# Shaping a minibinder for 8-oxo-dGTP diphosphatase

The target, a bacterial 8-oxo-dGTP diphosphatase or one domain of it: MAERFLQPDGHLHGVVVACQRADGRWLMIRRSSSVPAPLKVCFPGGALDEGEDQETTLVREMQEELGAIVEPIQCVWNHRWPDRALTLWGWLAELKSTTLTPSPDEVHEILWLSETEALSHPDVLPNTDKFLAALRQAMG

The starting minibinder, 69 residues long: MDETPEERERRRRILKRRLKELAERLGLAGGELGITEEDIDFIVDNWPLPADATPRQLIKAFIDVAIER

The target site includes a loop running from Ser33 to Pro38, another from Trp81 to Ala85, and the nonpolar residues Phe5, Leu12, Leu86, Leu88 and Leu125. Its charged residues include Arg31, Lys40, Arg60, Glu61, Glu64 and Arg84.

All structures and binding effects here are computed, not measured, and may be mistaken. Every swap changes the binder, and each design is built from and compared with the running best.

## The binder's loop around position 33 and helix 3

What does p.Leu33Met do in a binder loop? The starting design has no reliable pose, so Leu33 has no contacts to assign. The swap is predicted to be harmless but no real gain, and the start remains the running best. Met33 is modelled against target Asp83 and Arg84, with a hydrogen bond between its backbone and that of target Ala85.

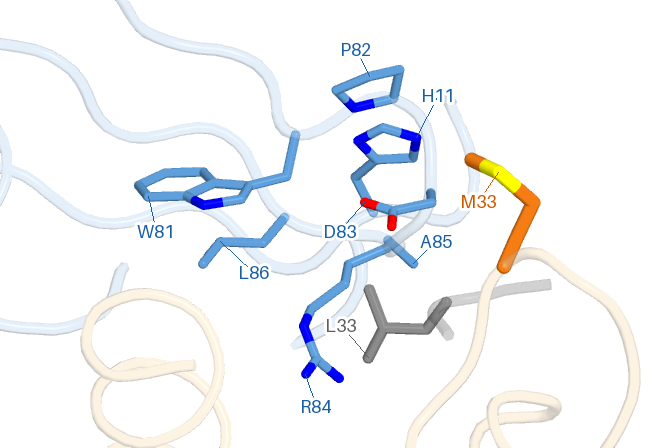
The p.Leu33Met swap, with the old side chain gray, the new one orange, and target residues including Asp83, Arg84 and Ala85 blue. The close-ups each come from a single predicted structure, whose polar contacts are dashed; only those that persist from model to model count as bonds in the text.

How does p.Asp64Met fare in helix 3? Asp64 likewise has no dependable contacts. This swap is predicted to be very helpful, and the design becomes the running best. Met64 lies against target Arg31, Pro36, Ala37 and Leu125. A flexible nonpolar chain probably suits this largely nonpolar patch better than a short carboxylate, which is costly to pull out of water.

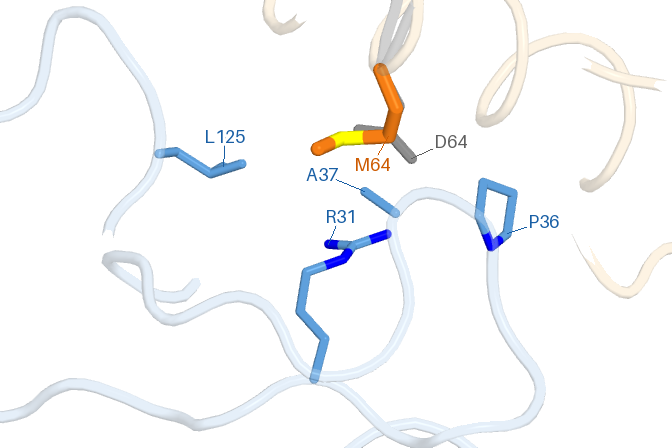
The p.Asp64Met swap beside target Arg31, Pro36, Ala37 and Leu125.

What follows from p.Glu32Lys/p.Met64Trp/p.Ile67Tyr? Loop residue Glu32 grazes target Asp83, Met64 occupies the patch just described, and Ile67 in helix 3 meets target Trp81 and Leu88. The combination is predicted to be very harmful and is dropped. Trp64 keeps methionine's partners, Tyr67 adds target Leu125, and Lys32 makes backbone hydrogen bonds with target Gly10 and Ala85. These contacts do not explain the loss, though two bulky rings may fit awkwardly.

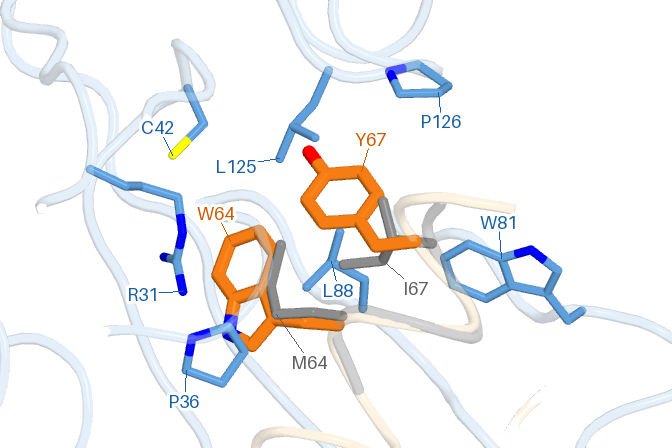
The p.Met64Trp/p.Ile67Tyr swaps among target Arg31, Pro36, Trp81, Leu88 and Leu125.

What about p.Gly34Ala/p.Ile67Leu? Gly34, in the loop, only brushes target Asp83 and Arg84, while Ile67 rests on target Trp81 and Leu88. The pair is predicted to be harmful, so neither swap stays. Ala34 contacts target Arg84 and Ala85, and Leu67 adds target Leu86. The cost may lie in losing glycine's backbone freedom or isoleucine's shape, which this design cannot separate.

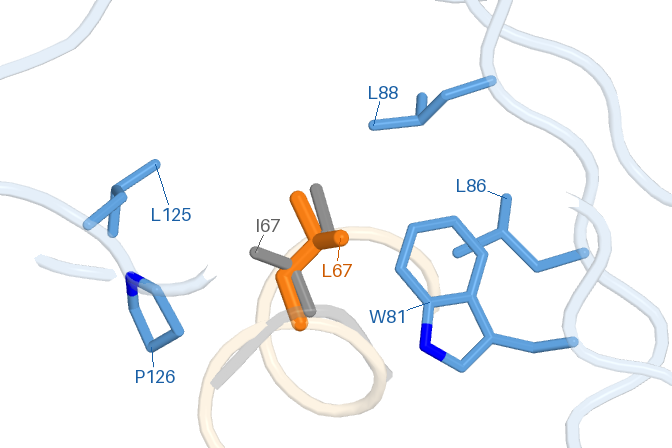
The p.Ile67Leu swap with target Trp81, Leu86 and Leu88.

How does helix 3 respond to p.Phe62Ile? Phe62 scarcely reaches target Leu12. The change is predicted to be harmless, with no advantage, and the running best stands. Ile62 is just as marginal, suggesting that this side chain contributes little to the interface.

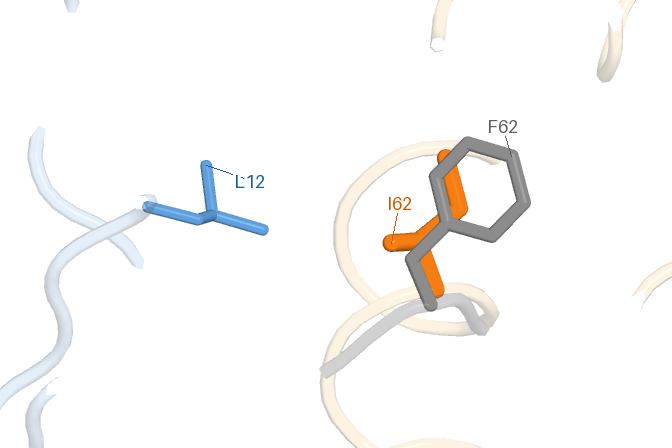
The p.Phe62Ile swap near target Leu12.

What happens with p.Leu33His/p.Gln57Met? Leu33 skims target Asp83, Arg84 and Ala85, and Gln57 in helix 3 skims target Pro36. Together the swaps are predicted to be helpful, and both enter the running best. His33 hydrogen-bonds to the backbone of target Pro82 and leans on Asp83, while Met57 covers target Val35 and Pro36. Both loose contacts become firmer, and either could account for the gain.

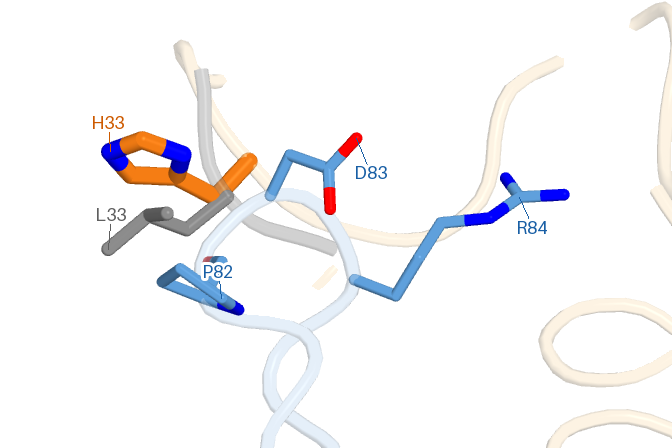
The p.Leu33His swap beside target Pro82, Asp83 and Arg84.

## Facing the target's N-terminal region

What does p.Arg56Lys change? Arg56 in helix 3 touches target Phe5, forms a salt bridge with target Asp49 and sits near the like charge of target Arg60. The swap is predicted to be harmless, but is not adopted here. Lys56 keeps the Phe5 contact and the positive neighbor while losing the bridge, which therefore seems dispensable.

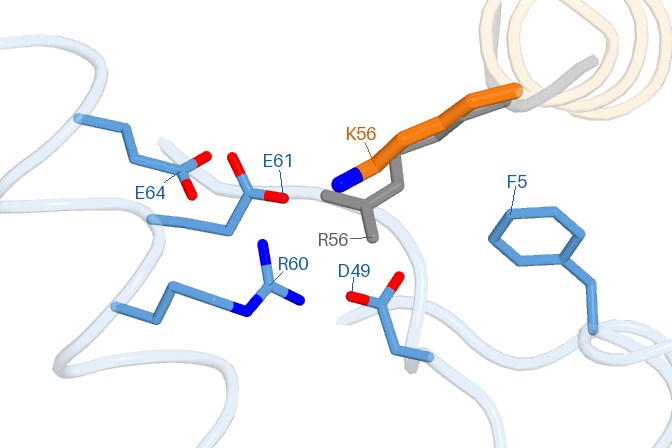
The p.Arg56Lys swap with target Phe5, Asp49, Arg60, Glu61 and Glu64.

What is the effect of p.Leu28Lys? Leu28, in a binder loop, lies against target Leu12. Lysine is predicted to be harmless here, and the running best is unchanged. Lys28 finds no lasting partner, and binder Gly34 loses its backbone hydrogen bond with target Asp83. Neither contact appears essential.

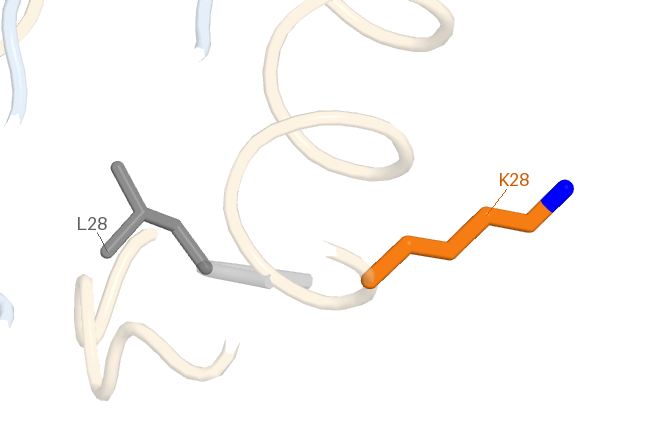
The p.Leu28Lys swap, with the old binder overlaid on the new pose and no target residue near enough to draw.

How does p.Arg25Val play out in helix 1? Arg25 contacts target Ala2. With little difference either way, the swap is predicted to be harmless and is left behind. Val25 touches the same alanine, so this contact apparently needs neither length nor charge.

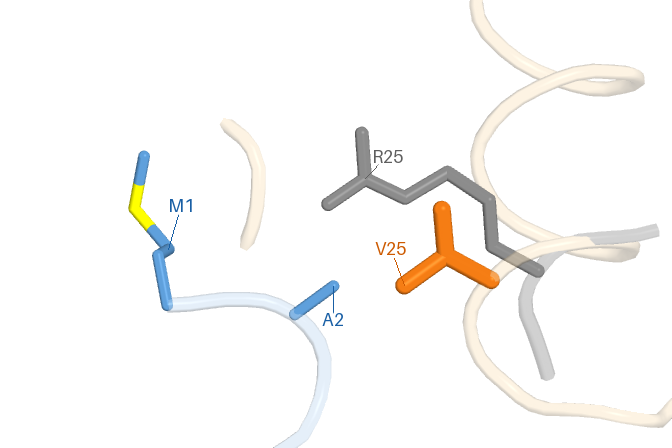
The p.Arg25Val swap next to target Met1 and Ala2.

## The face of binder helix 3 and its surroundings

What comes of p.Met57Gln/p.Met64Ile? Met57 covers target Val35 and Pro36, and Met64 reaches target Arg31, Pro36, Ala37 and Leu125. The pair is predicted to be harmful, and both methionines stay. Gln57 makes no stable contact, while Ile64 loses Ala37 and Leu125. Reduced nonpolar packing at either position is a plausible cause.

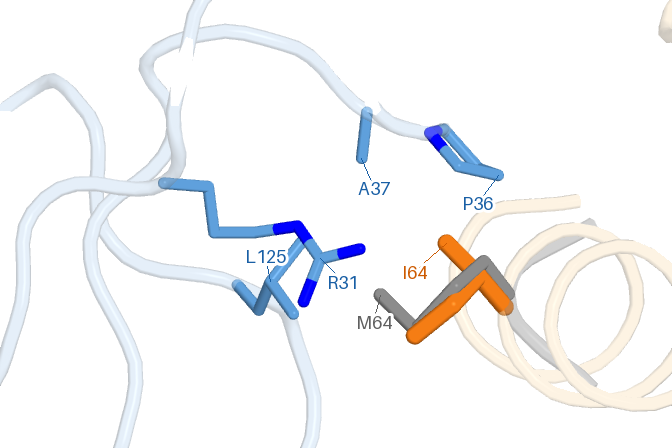
The p.Met64Ile swap with target Arg31, Pro36, Ala37 and Leu125.

Where does p.Ile59Leu/p.Ile67Thr lead? Ile59 in helix 3 meets target Phe5 and Leu12, and Ile67 meets target Trp81 and Leu88. These swaps are predicted to be harmful and are discarded. Leu59 keeps its partners and adds target Ala47, whereas Thr67 retains only Trp81. A small polar residue on a nonpolar surface is the likelier problem, though it is not tested alone.

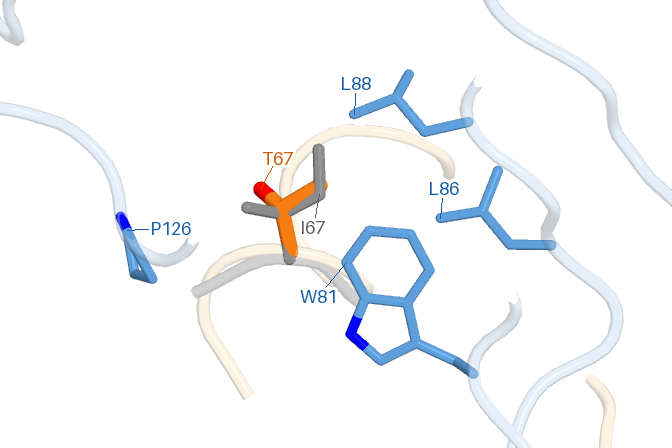
The p.Ile67Thr swap among target Trp81, Leu86, Leu88 and Pro126.

How does p.His33Gln/p.Met64Ala/p.Arg69Lys compare? His33 engages target Pro82 and Asp83, Met64 fills its usual patch, and terminal Arg69 lies near the positive target Arg84. The set is predicted to be harmful, leaving the running best in place. Gln33 trades the Pro82 hydrogen bond for a backbone bond with target Ala85, Ala64 reaches only target Pro36, and Lys69 leaves the like charges close. Lost packing at position 64 may well contribute.

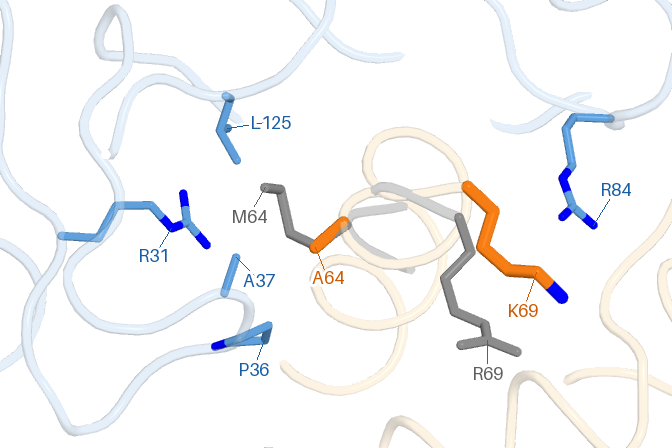
The p.Met64Ala/p.Arg69Lys swaps with target Arg31, Pro36, Arg84 and Leu125.

What results from p.Arg25Asn/p.Gly34Tyr/p.Ala61Leu? Arg25 touches target Ala2, the Gly34 backbone hydrogen-bonds with target Asp83 and Arg84, and Ala61 in helix 3 sits against target Pro36. Predicted to be very harmful, these swaps go no further. Asn25 nearly loses Ala2, but Tyr34 keeps both bonds and adds packing against target Arg84 and Ala85, and Leu61 still meets Pro36. The contacts leave so large a loss unexplained, though position 34 or 61 may need a small residue.

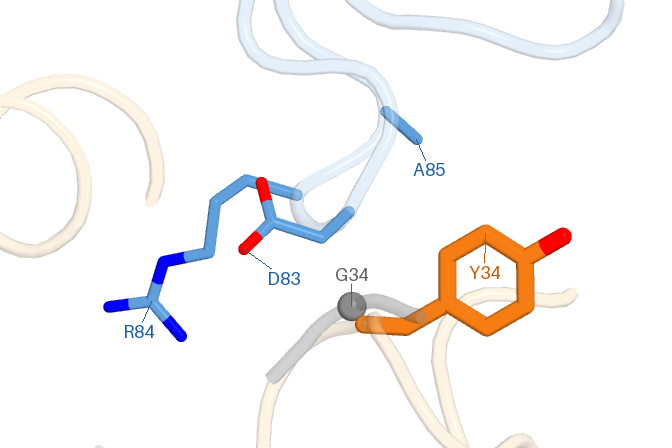
The p.Gly34Tyr swap beside target Asp83, Arg84 and Ala85.

What does p.Leu22Phe/p.Ile63Gly bring? Leu22 in helix 1 contacts target Ala2, and Ile63 in helix 3 nestles among target Leu12, Ala47 and Leu86. The change is predicted to be harmful and is not kept. Phe22 meets target Phe5 instead, while Gly63 merely grazes Leu86. Glycine removes packing and tends to destabilize helices, making it the more probable cause.

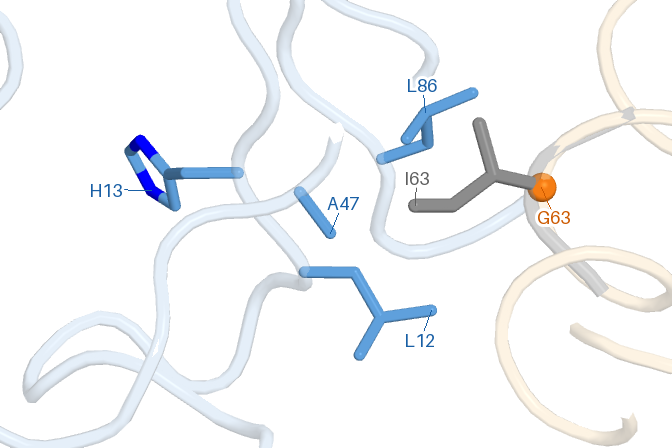
The p.Ile63Gly swap with target Leu12, His13, Ala47 and Leu86.

And p.Met64Gly on its own? Met64 spans target Arg31, Pro36, Ala37 and Leu125. This single swap is predicted to be very harmful, so methionine remains. Gly64 has no persistent target contact, and binder Glu68 loses its salt bridge with target Lys40. The loss traces to position 64, probably through an uncovered patch and perhaps a less stable helix.

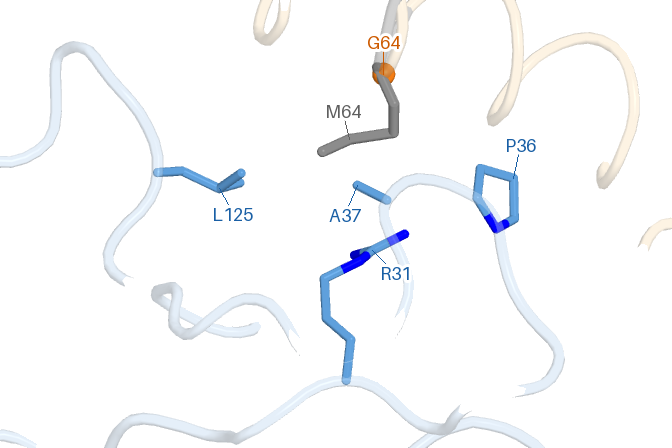
The p.Met64Gly swap facing target Arg31, Pro36, Ala37 and Leu125.

## The target's charged residues and Pro36 loop

What happens with p.Arg56Lys/p.Lys60Glu/p.Ala66Ser, all in helix 3? Arg56 contacts target Phe5 and Asp49, Lys60 forms a salt bridge with target Glu106, and Ala66 touches target Arg84. The trio is predicted to be helpful and joins the running best. Lys56 now pairs with target Glu61 and Glu64, though still near target Arg60. Binder Glu60 bridges to target Arg31 and rests on Pro36, and Ser66 adds target Leu86. Better charge matching is a reasonable explanation. Since p.Arg56Lys alone makes little difference, the gain seems to need at least one of the other swaps.

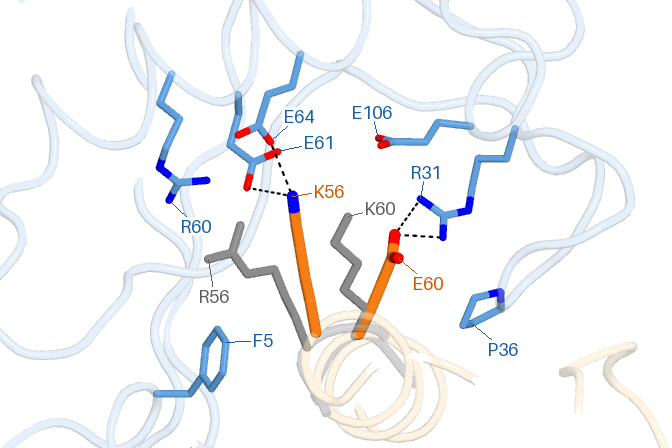
The p.Arg56Lys/p.Lys60Glu swaps among target Arg31, Arg60, Glu61, Glu64 and Glu106.

How does p.Leu22Arg/p.Pro48Ser/p.Leu49Trp fare? Leu22 touches target Ala2, while in a binder loop Pro48 meets target Ser34 and Pro38, and Leu49 meets target Pro36. The combination is predicted to be harmful and is set aside. Arg22 has no steady partner, Ser48 only brushes target Ser33 and Ser34, and Trp49 keeps Pro36 without adding anything. Lost packing or a floppier loop could be responsible.

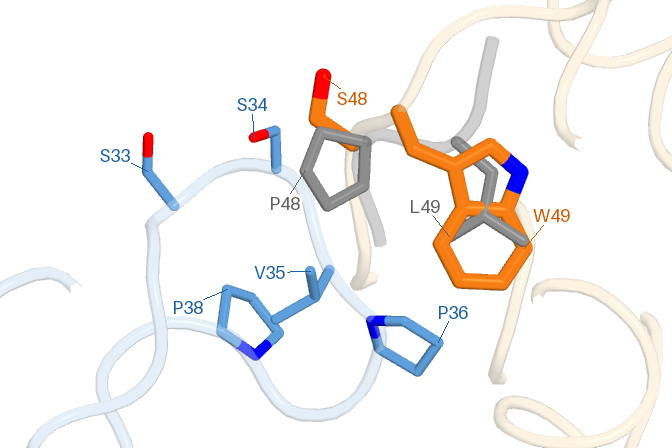
The p.Pro48Ser/p.Leu49Trp swaps along target Ser33, Ser34, Val35, Pro36 and Pro38.

What does p.Ile59Pro/p.Glu60Arg/p.Phe62Met do in helix 3? Ile59 lies on target Phe5, Glu60 engages target Arg31 and Pro36, and Phe62 grazes target Leu12. The swaps are predicted to be very harmful, and the running best stands. No reliable pose remains from which to read contacts. Proline may disrupt the helix, and the new arginine may repel target Arg31.

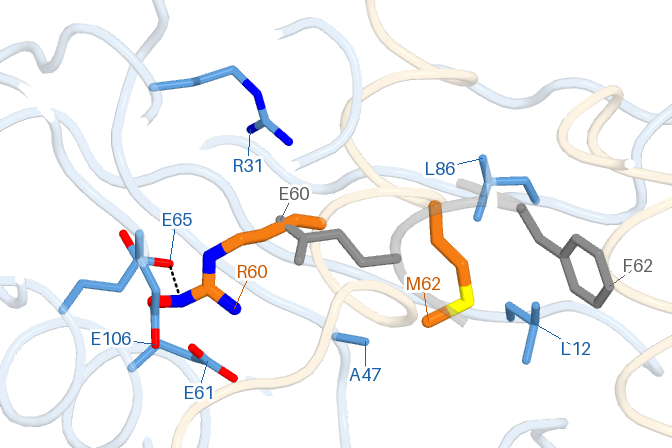
The p.Glu60Arg/p.Phe62Met swaps with target residues including Leu12, Arg31 and Glu106.

## The whole interface

The overall best design carries p.Leu33His/p.Arg56Lys/p.Gln57Met/p.Lys60Glu/p.Asp64Met/p.Ala66Ser. It has a confidently modelled interface and is predicted to be far better than the start.

Its sequence: MDETPEERERRRRILKRRLKELAERLGLAGGEHGITEEDIDFIVDNWPLPADATPKMLIEAFIMVSIER

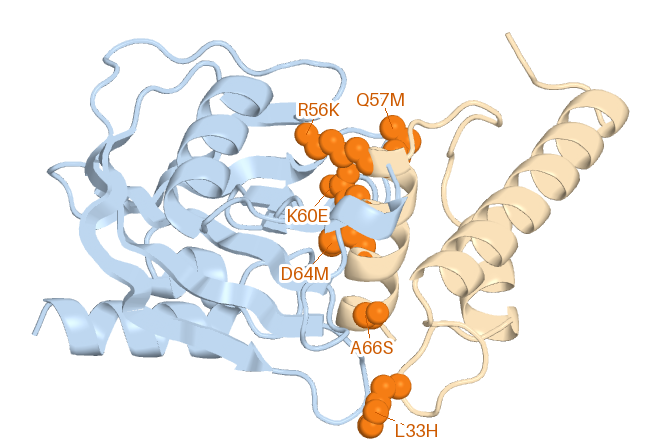
The final complex, with the target pale blue, the binder pale orange, and side chains that differ from the start as orange spheres.

The predictions favor a binder whose helix 3 presents a nonpolar face. The clearest preference is methionine at position 64, against target Arg31, Pro36, Ala37 and Leu125, where single swaps put it far ahead of aspartate and glycine. Combined swaps suggest keeping binder Ile63 against target Leu12, Ala47 and Leu86, and binder Ile67 against target Trp81.

Around that core, again judging from combined swaps, the predictions favor a hydrogen-bonding His33 by target Pro82, nonpolar Met57 and Pro48 along the target's Pro36 loop, and a small Ser66 by target Arg84. They also favor matched charges, with binder Glu60 facing target Arg31 and binder Lys56 facing target Glu61 and Glu64. Binder positions 25, 28 and 62 tolerate the single swaps tried.

They argue against glycine or proline within helix 3 and, more tentatively, against large rings at 64 and 67 or extra bulk at 34 and 61. Added contacts alone are a poor guide, since several designs gain them and are still predicted to bind less well.